Mutating a minibinder against a betaproteobacterial response regulator domain

The binder covered a largely nonpolar surface on the target, a response regulatory domain-containing protein from unclassified Betaproteobacteria. The surface comprised a leucine-rich helix with acidic residues at either end and a neighbouring proline-containing loop. All structures and changes in binding described here came from computation, not experiment.

Target sequence: MATNILVVDDNPDLGLTLKLALELEGYAAEIATTGTEALARQRQNPAHVVITDIFMPDSDGFELIGTVKREFPATRIIVMSGGGQKLKRDYLSSAELMGVDATLQKPFEIGDLLKVLKSF

Starting binder, 66 residues: SENEKYRAILKFLAQFLLHYAEKTSDERAEEAAEEVEREIESSEVTKDSLRSAISIAFLFLLMASQ

On the target, the helical stretch ran from Asp13 to Glu25, and the loop from Lys106 to Glu109, followed by Ile110. The binder met this surface mainly with its third helix, through Lys47, Leu50, Arg51, Ile54, Phe58, Leu61 and Leu62, while Ile9 and Phe12 reached across from its first helix. Each mutant was made from the working design, meaning the best one up to that point, and compared with it.

Mutant 1. I'd call L62A neutral for predicted binding. The binder's Leu62 had touched target Leu14, Lys106, Pro107 and Phe108, whereas alanine reached only Lys106 and Pro107. The lost contacts apparently contributed little on balance. The starting sequence remained the working design.

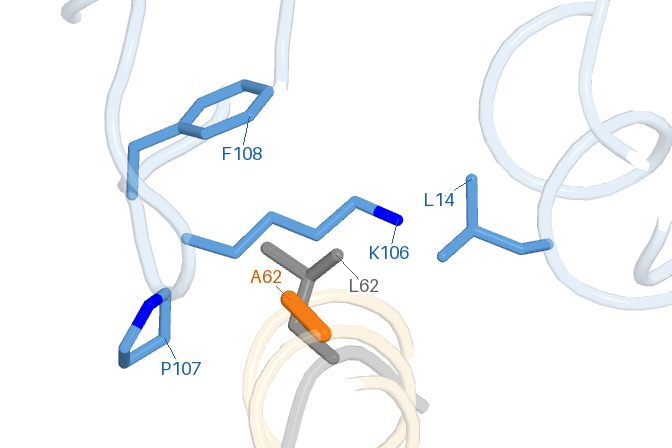
L62A beside target Leu14, Lys106, Pro107 and Phe108, with the old side chain in gray, the new one in orange and target residues in blue. Throughout, dashed lines are the polar contacts of just the one model drawn; only those that persist from model to model count as bonds in the text.

Mutant 2. L61Y had a modelled consequence for complex formation: a loss. The binder's Leu61 had rested against target Asp13, Leu14 and Thr17, but the tyrosine mutant could not be placed reliably. A larger, rigid ring may have fitted poorly at this end of the target helix. Leucine stayed.

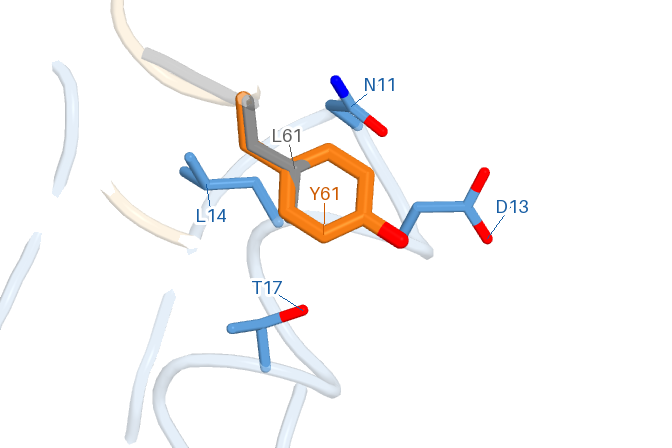
L61Y near target Asn11, Asp13, Leu14 and Thr17.

Mutant 3. Versus the working design, K47W was predicted to bind far worse. The binder's Lys47 had lain against target Leu24, a contact that lysine's flexible carbon chain can make while its charge stays in water. Tryptophan gave no dependable binding arrangement, so bulk or loss of charge could only be suspected. It was discarded.

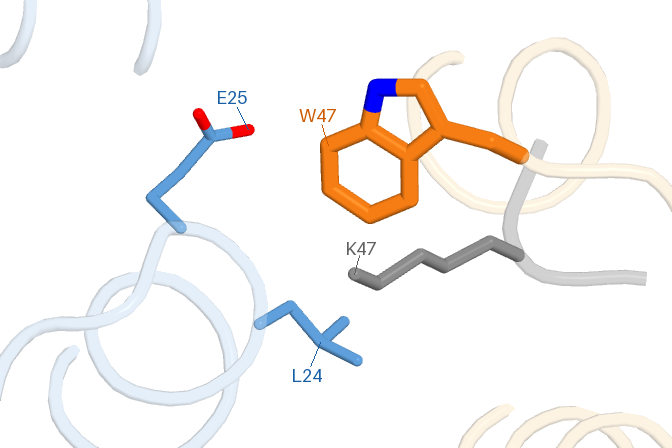
K47W near target Leu24 and Glu25.

Mutant 4. Binding was computed for I54L, which helped. Both side chains sat against target Leu20 and Ala21, while contacts were lost between binder Phe12 and target Leu20 and between binder Phe58 and target Thr17. The contacts therefore did not explain the gain. Leucine branches farther from the backbone and favors helices more than isoleucine does, which may have mattered. This mutant became the working design.

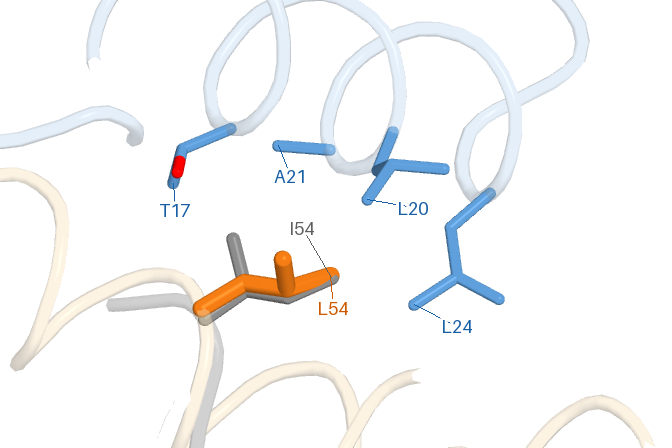
I54L among target Thr17, Leu20, Ala21 and Leu24.

Mutant 5. Seemingly, the S65E mutant's predicted affinity was about the same as that of the working design. The binder's Ser65 had made no consistent contact. Glutamate formed a salt bridge with target Lys106 but also approached the negative charges of target Asp9 and Asp53, so attraction and repulsion plausibly cancelled. Serine was retained.

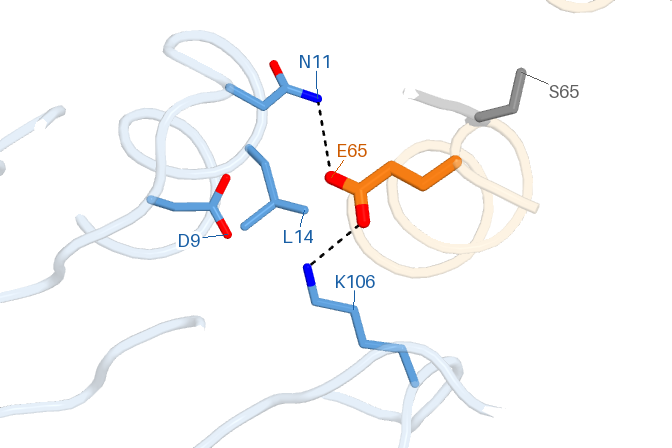
S65E near target Asp9, Asn11, Leu14 and Lys106.

Mutant 6. I'd call L54K a heavy loser for predicted binding. The binder's Leu54 had covered target Leu20 and Ala21, and with lysine the position of the binder became uncertain. Burying a charge in this nonpolar patch would mean stripping away its water with little in return, a likely reason for the drop. Leu54 stayed.

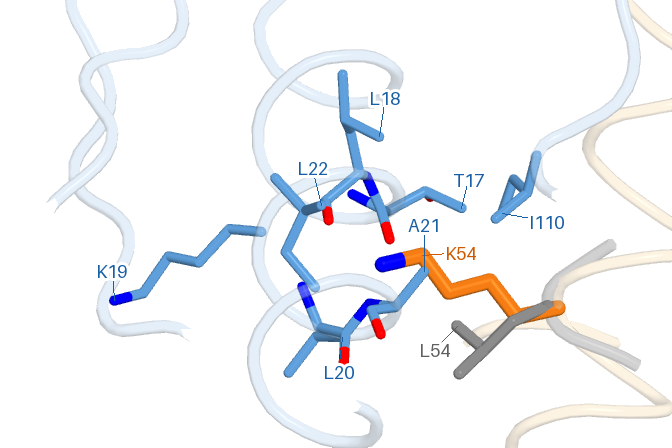
L54K, overlaid on the earlier design's pose, among target Thr17, Leu18, Leu20, Ala21 and Ile110.

Mutant 7. For L61F, the computed effect on complex formation was a loss. Phenylalanine kept the contacts with target Asp13 and Leu14 but missed Thr17. Binder Ile9 also left target Leu20, although binder Phe16 reached target Asp13 and binder Lys47 hydrogen-bonded to the backbone of target Leu24. With tyrosine also unfavorable, ring shape seemed a likelier problem than the hydroxyl alone. The mutation was dropped.

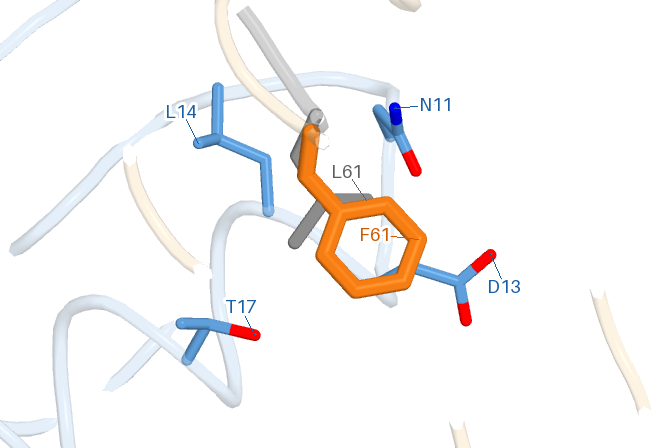
L61F near target Asn11, Asp13, Leu14 and Thr17.

Mutant 8. Compared with the working design, K47R+L50D+L59F was expected to bind far worse. The binder's Lys47 and Leu50 had both touched target Leu24, and its Leu59 had grazed target Pro107 and Phe108. No trustworthy complex emerged for the mutant. Aspartate against a leucine was a chemically plausible culprit, but the mutations could not be judged separately. None was kept.

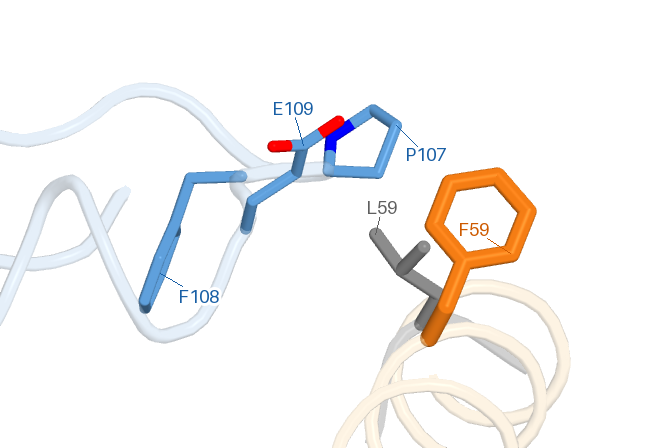
The L59F mutation beside target Pro107, Phe108 and Glu109.

Mutant 9. Binding was modelled for K47L, which hurt it. Leucine touched target Leu24 just as lysine had, so the contacts offered no explanation. Taken with the tryptophan result, this suggested that a flexible, charged side chain suited the spot, perhaps because target Glu25 lay nearby. Lys47 remained in the binder.

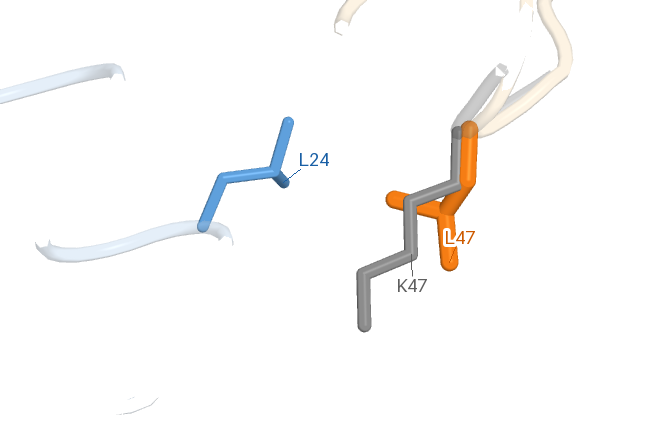
K47L next to target Leu24.

Mutant 10. The F16L mutant's predicted affinity appeared higher than that of the working design. Phe16, on the binder's first helix, had lacked a lasting contact, whereas leucine settled against target Asp13. Binder Phe12 also regained target Leu20, and binder Lys47 hydrogen-bonded to the backbone of target Leu24. The smaller side chain may have let the binder seat more closely. F16L was carried forward.

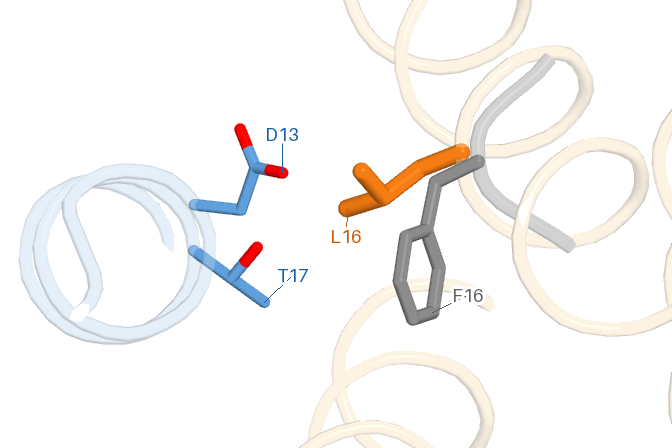
F16L near target Asp13 and Thr17.

Mutant 11. I'd call L62A, now tried alongside I54L and F16L, neutral for computed binding. As before, alanine gave up target Leu14 and Phe108 while staying against Lys106 and Pro107. A large side chain again looked dispensable here, but the working design kept Leu62.

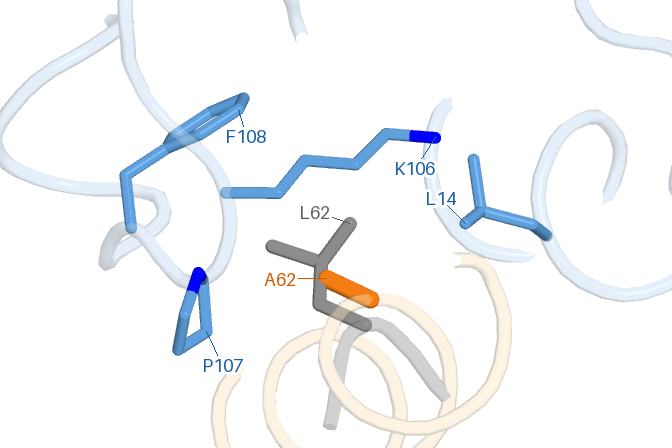
L62A beside target Leu14, Lys106, Pro107 and Phe108.

Mutant 12. F12I+L50V+S55Q had a predicted consequence for complex formation: a gain. Binder Ile12 held target Leu20 but lost target Leu16, binder Val50 still touched target Leu24, and binder Leu61 lost target Thr17. Where the binder's Ser55 had only brushed target Ile110, glutamine lay along Glu109 and hydrogen-bonded to the Ile110 backbone. That longer polar reach was an attractive explanation, though no mutant isolated it. All three mutations entered the working design.

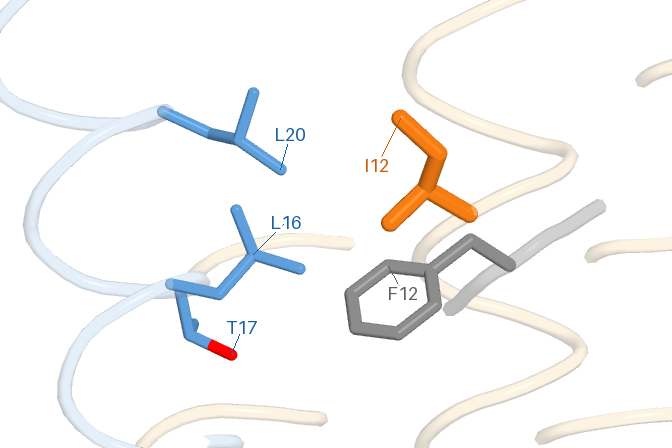
The F12I mutation near target Leu16, Thr17 and Leu20.

Mutant 13. Versus the working design, I12F+F58L+L59I was predicted to bind about equally well. The binder's restored Phe12 recovered target Leu16. Its Leu58 kept target Leu18 and Ile110, lost Leu14 and Phe108, and gained Thr17, which binder Leu61 also regained. Binder Ile59 only skimmed the target loop. Gains and losses may have offset one another, and the set was not adopted.

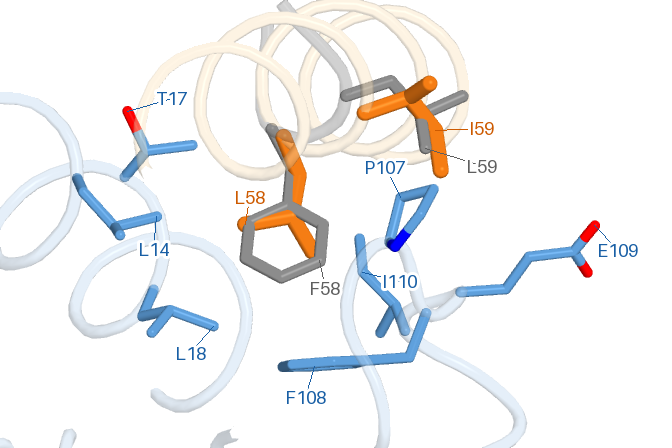
F58L+L59I among target Leu14, Thr17, Leu18, Pro107, Phe108, Glu109 and Ile110.

Mutant 14. Binding was computed for L62K, which weakened it. The binder's Leu62 had touched target Lys106, Pro107 and Phe108, but lysine reached only Lys106, itself positively charged. Binder Met63 lost target Pro107, and binder Ser65 lost a hydrogen bond to target Lys106. Elsewhere, binder Lys47 traded its backbone bond for a salt bridge with target Glu25, and the backbone of binder Leu61 hydrogen-bonded to target Asn11. Charge repulsion at the loop may have outweighed those additions. The lysine was rejected.

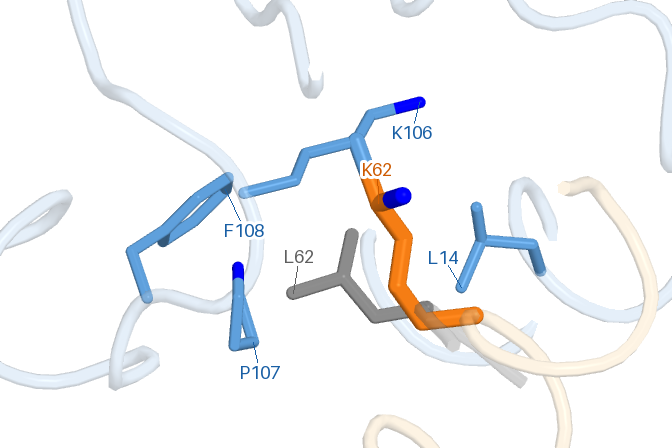
L62K beside target Leu14, Lys106, Pro107 and Phe108.

Mutant 15. Seemingly, the L62A mutant's predicted affinity was higher than that of the working design, which now included F12I+L50V+S55Q. Alanine kept target Lys106 and Pro107 and gave up Phe108. Binder Gln55 gained a hydrogen bond to the backbone of target Phe108, and binder Phe58 and Leu59 closed onto target Pro107. Binder Met63 left that proline, and binder Lys47 lost its bond to the target Leu24 backbone. The small side chain may have let the helix settle against the loop, paying off only once Gln55 was available to bond there. L62A was adopted.

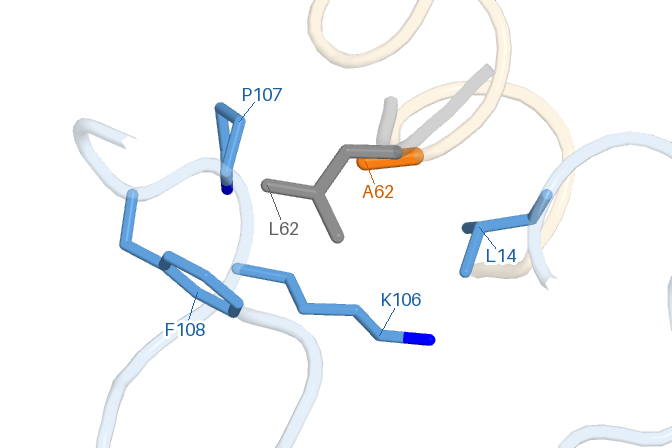
L62A beside target Leu14, Lys106, Pro107 and Phe108.

Mutant 16. I'd call A57F a clear loser for modelled binding, and by a wide margin. The binder's Ala57 had made only slight contact with target Thr17, and phenylalanine pressed against it. Binder Met63 regained target Pro107, but binder Leu16 lost target Asp13. The ring may have wedged the binder's first helix away from the target. Alanine stayed.

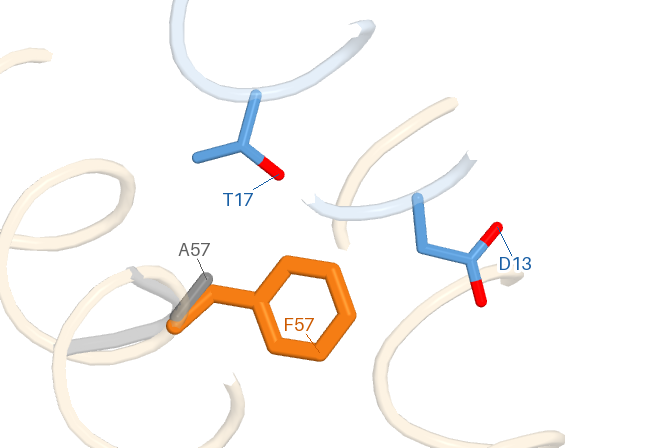
A57F near target Asp13 and Thr17.

Mutant 17. For I9V+L16V+L61Y, the predicted effect on complex formation was a large loss. The shorter valines loosened the contacts of binder position 9 with target Leu20 and binder position 16 with target Asp13. Binder Tyr61 touched target Asn11, Asp13 and Leu14 and hydrogen-bonded to Asp13. Binder Leu54 also reached target Thr17, and binder Met63 reached target Pro107. These additions did not rescue the mutant, and blame could not be assigned to one mutation. All were discarded.

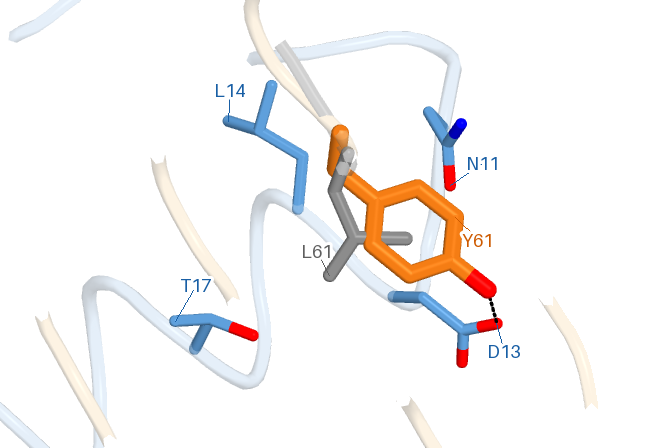
The L61Y mutation near target Asn11, Asp13, Leu14 and Thr17.

Mutant 18. Against the working design, L59M was expected to bind about as well. Methionine touched target Pro107 as leucine had, suggesting that either medium-sized nonpolar side chain could serve at this binder position. Leu59 was retained.

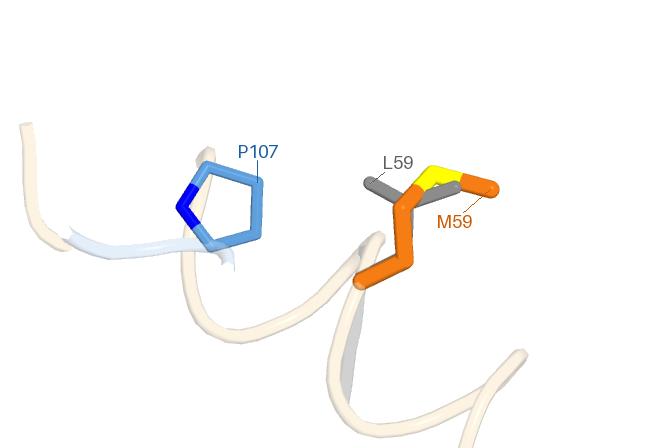
L59M next to target Pro107.

The best design overall was mutant 15, which carried F12I+F16L+L50V+I54L+S55Q+L62A. It was predicted to bind far better than the starting design, and its interface was modelled with confidence.

Final binder sequence: SENEKYRAILKILAQLLLHYAEKTSDERAEEAAEEVEREIESSEVTKDSVRSALQIAFLFLAMASQ

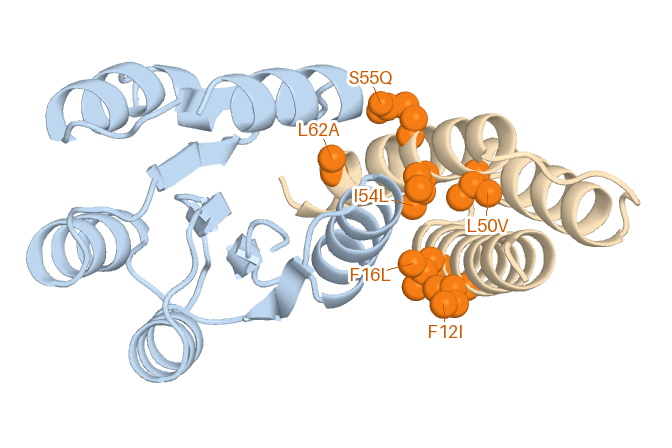
The whole final complex, with the target in pale blue, the binder in pale orange and side chains that differ from the start as orange spheres.

Along the target helix, the predictions favored medium-sized aliphatic side chains. Binder Leu54 covered target Leu20 and Ala21, with binder Ile9 and Ile12 also meeting Leu20. Binder Leu61 lay against target Asp13 and Leu14, and binder Leu16 against Asp13. At the other end, binder Tyr6, Val50 and Lys47 surrounded target Leu24, and lysine was preferred over leucine or tryptophan at position 47. Binder Arg51 formed a salt bridge with target Glu25, though it was never varied.

At the target loop, the predictions favored a small residue at binder position 62, in a design where Gln55 hydrogen-bonded to the backbones of target Phe108 and Ile110. Binder Phe58 bridged helix and loop through target Leu14, Leu18, Pro107, Phe108 and Ile110, although leucine was tolerated there in combination with other mutations. Leucine or methionine served at binder position 59, against target Pro107.

The predictions argued against lysine at binder positions 54 and 62 and against aromatic rings at 47, 57 and 61, and they preferred leucine to phenylalanine at 16. Glutamate at 65 offered no net advantage among the target's mixed charges. Overall, they favored a close nonpolar fit with hydrogen bonds to the loop backbone over added bulk.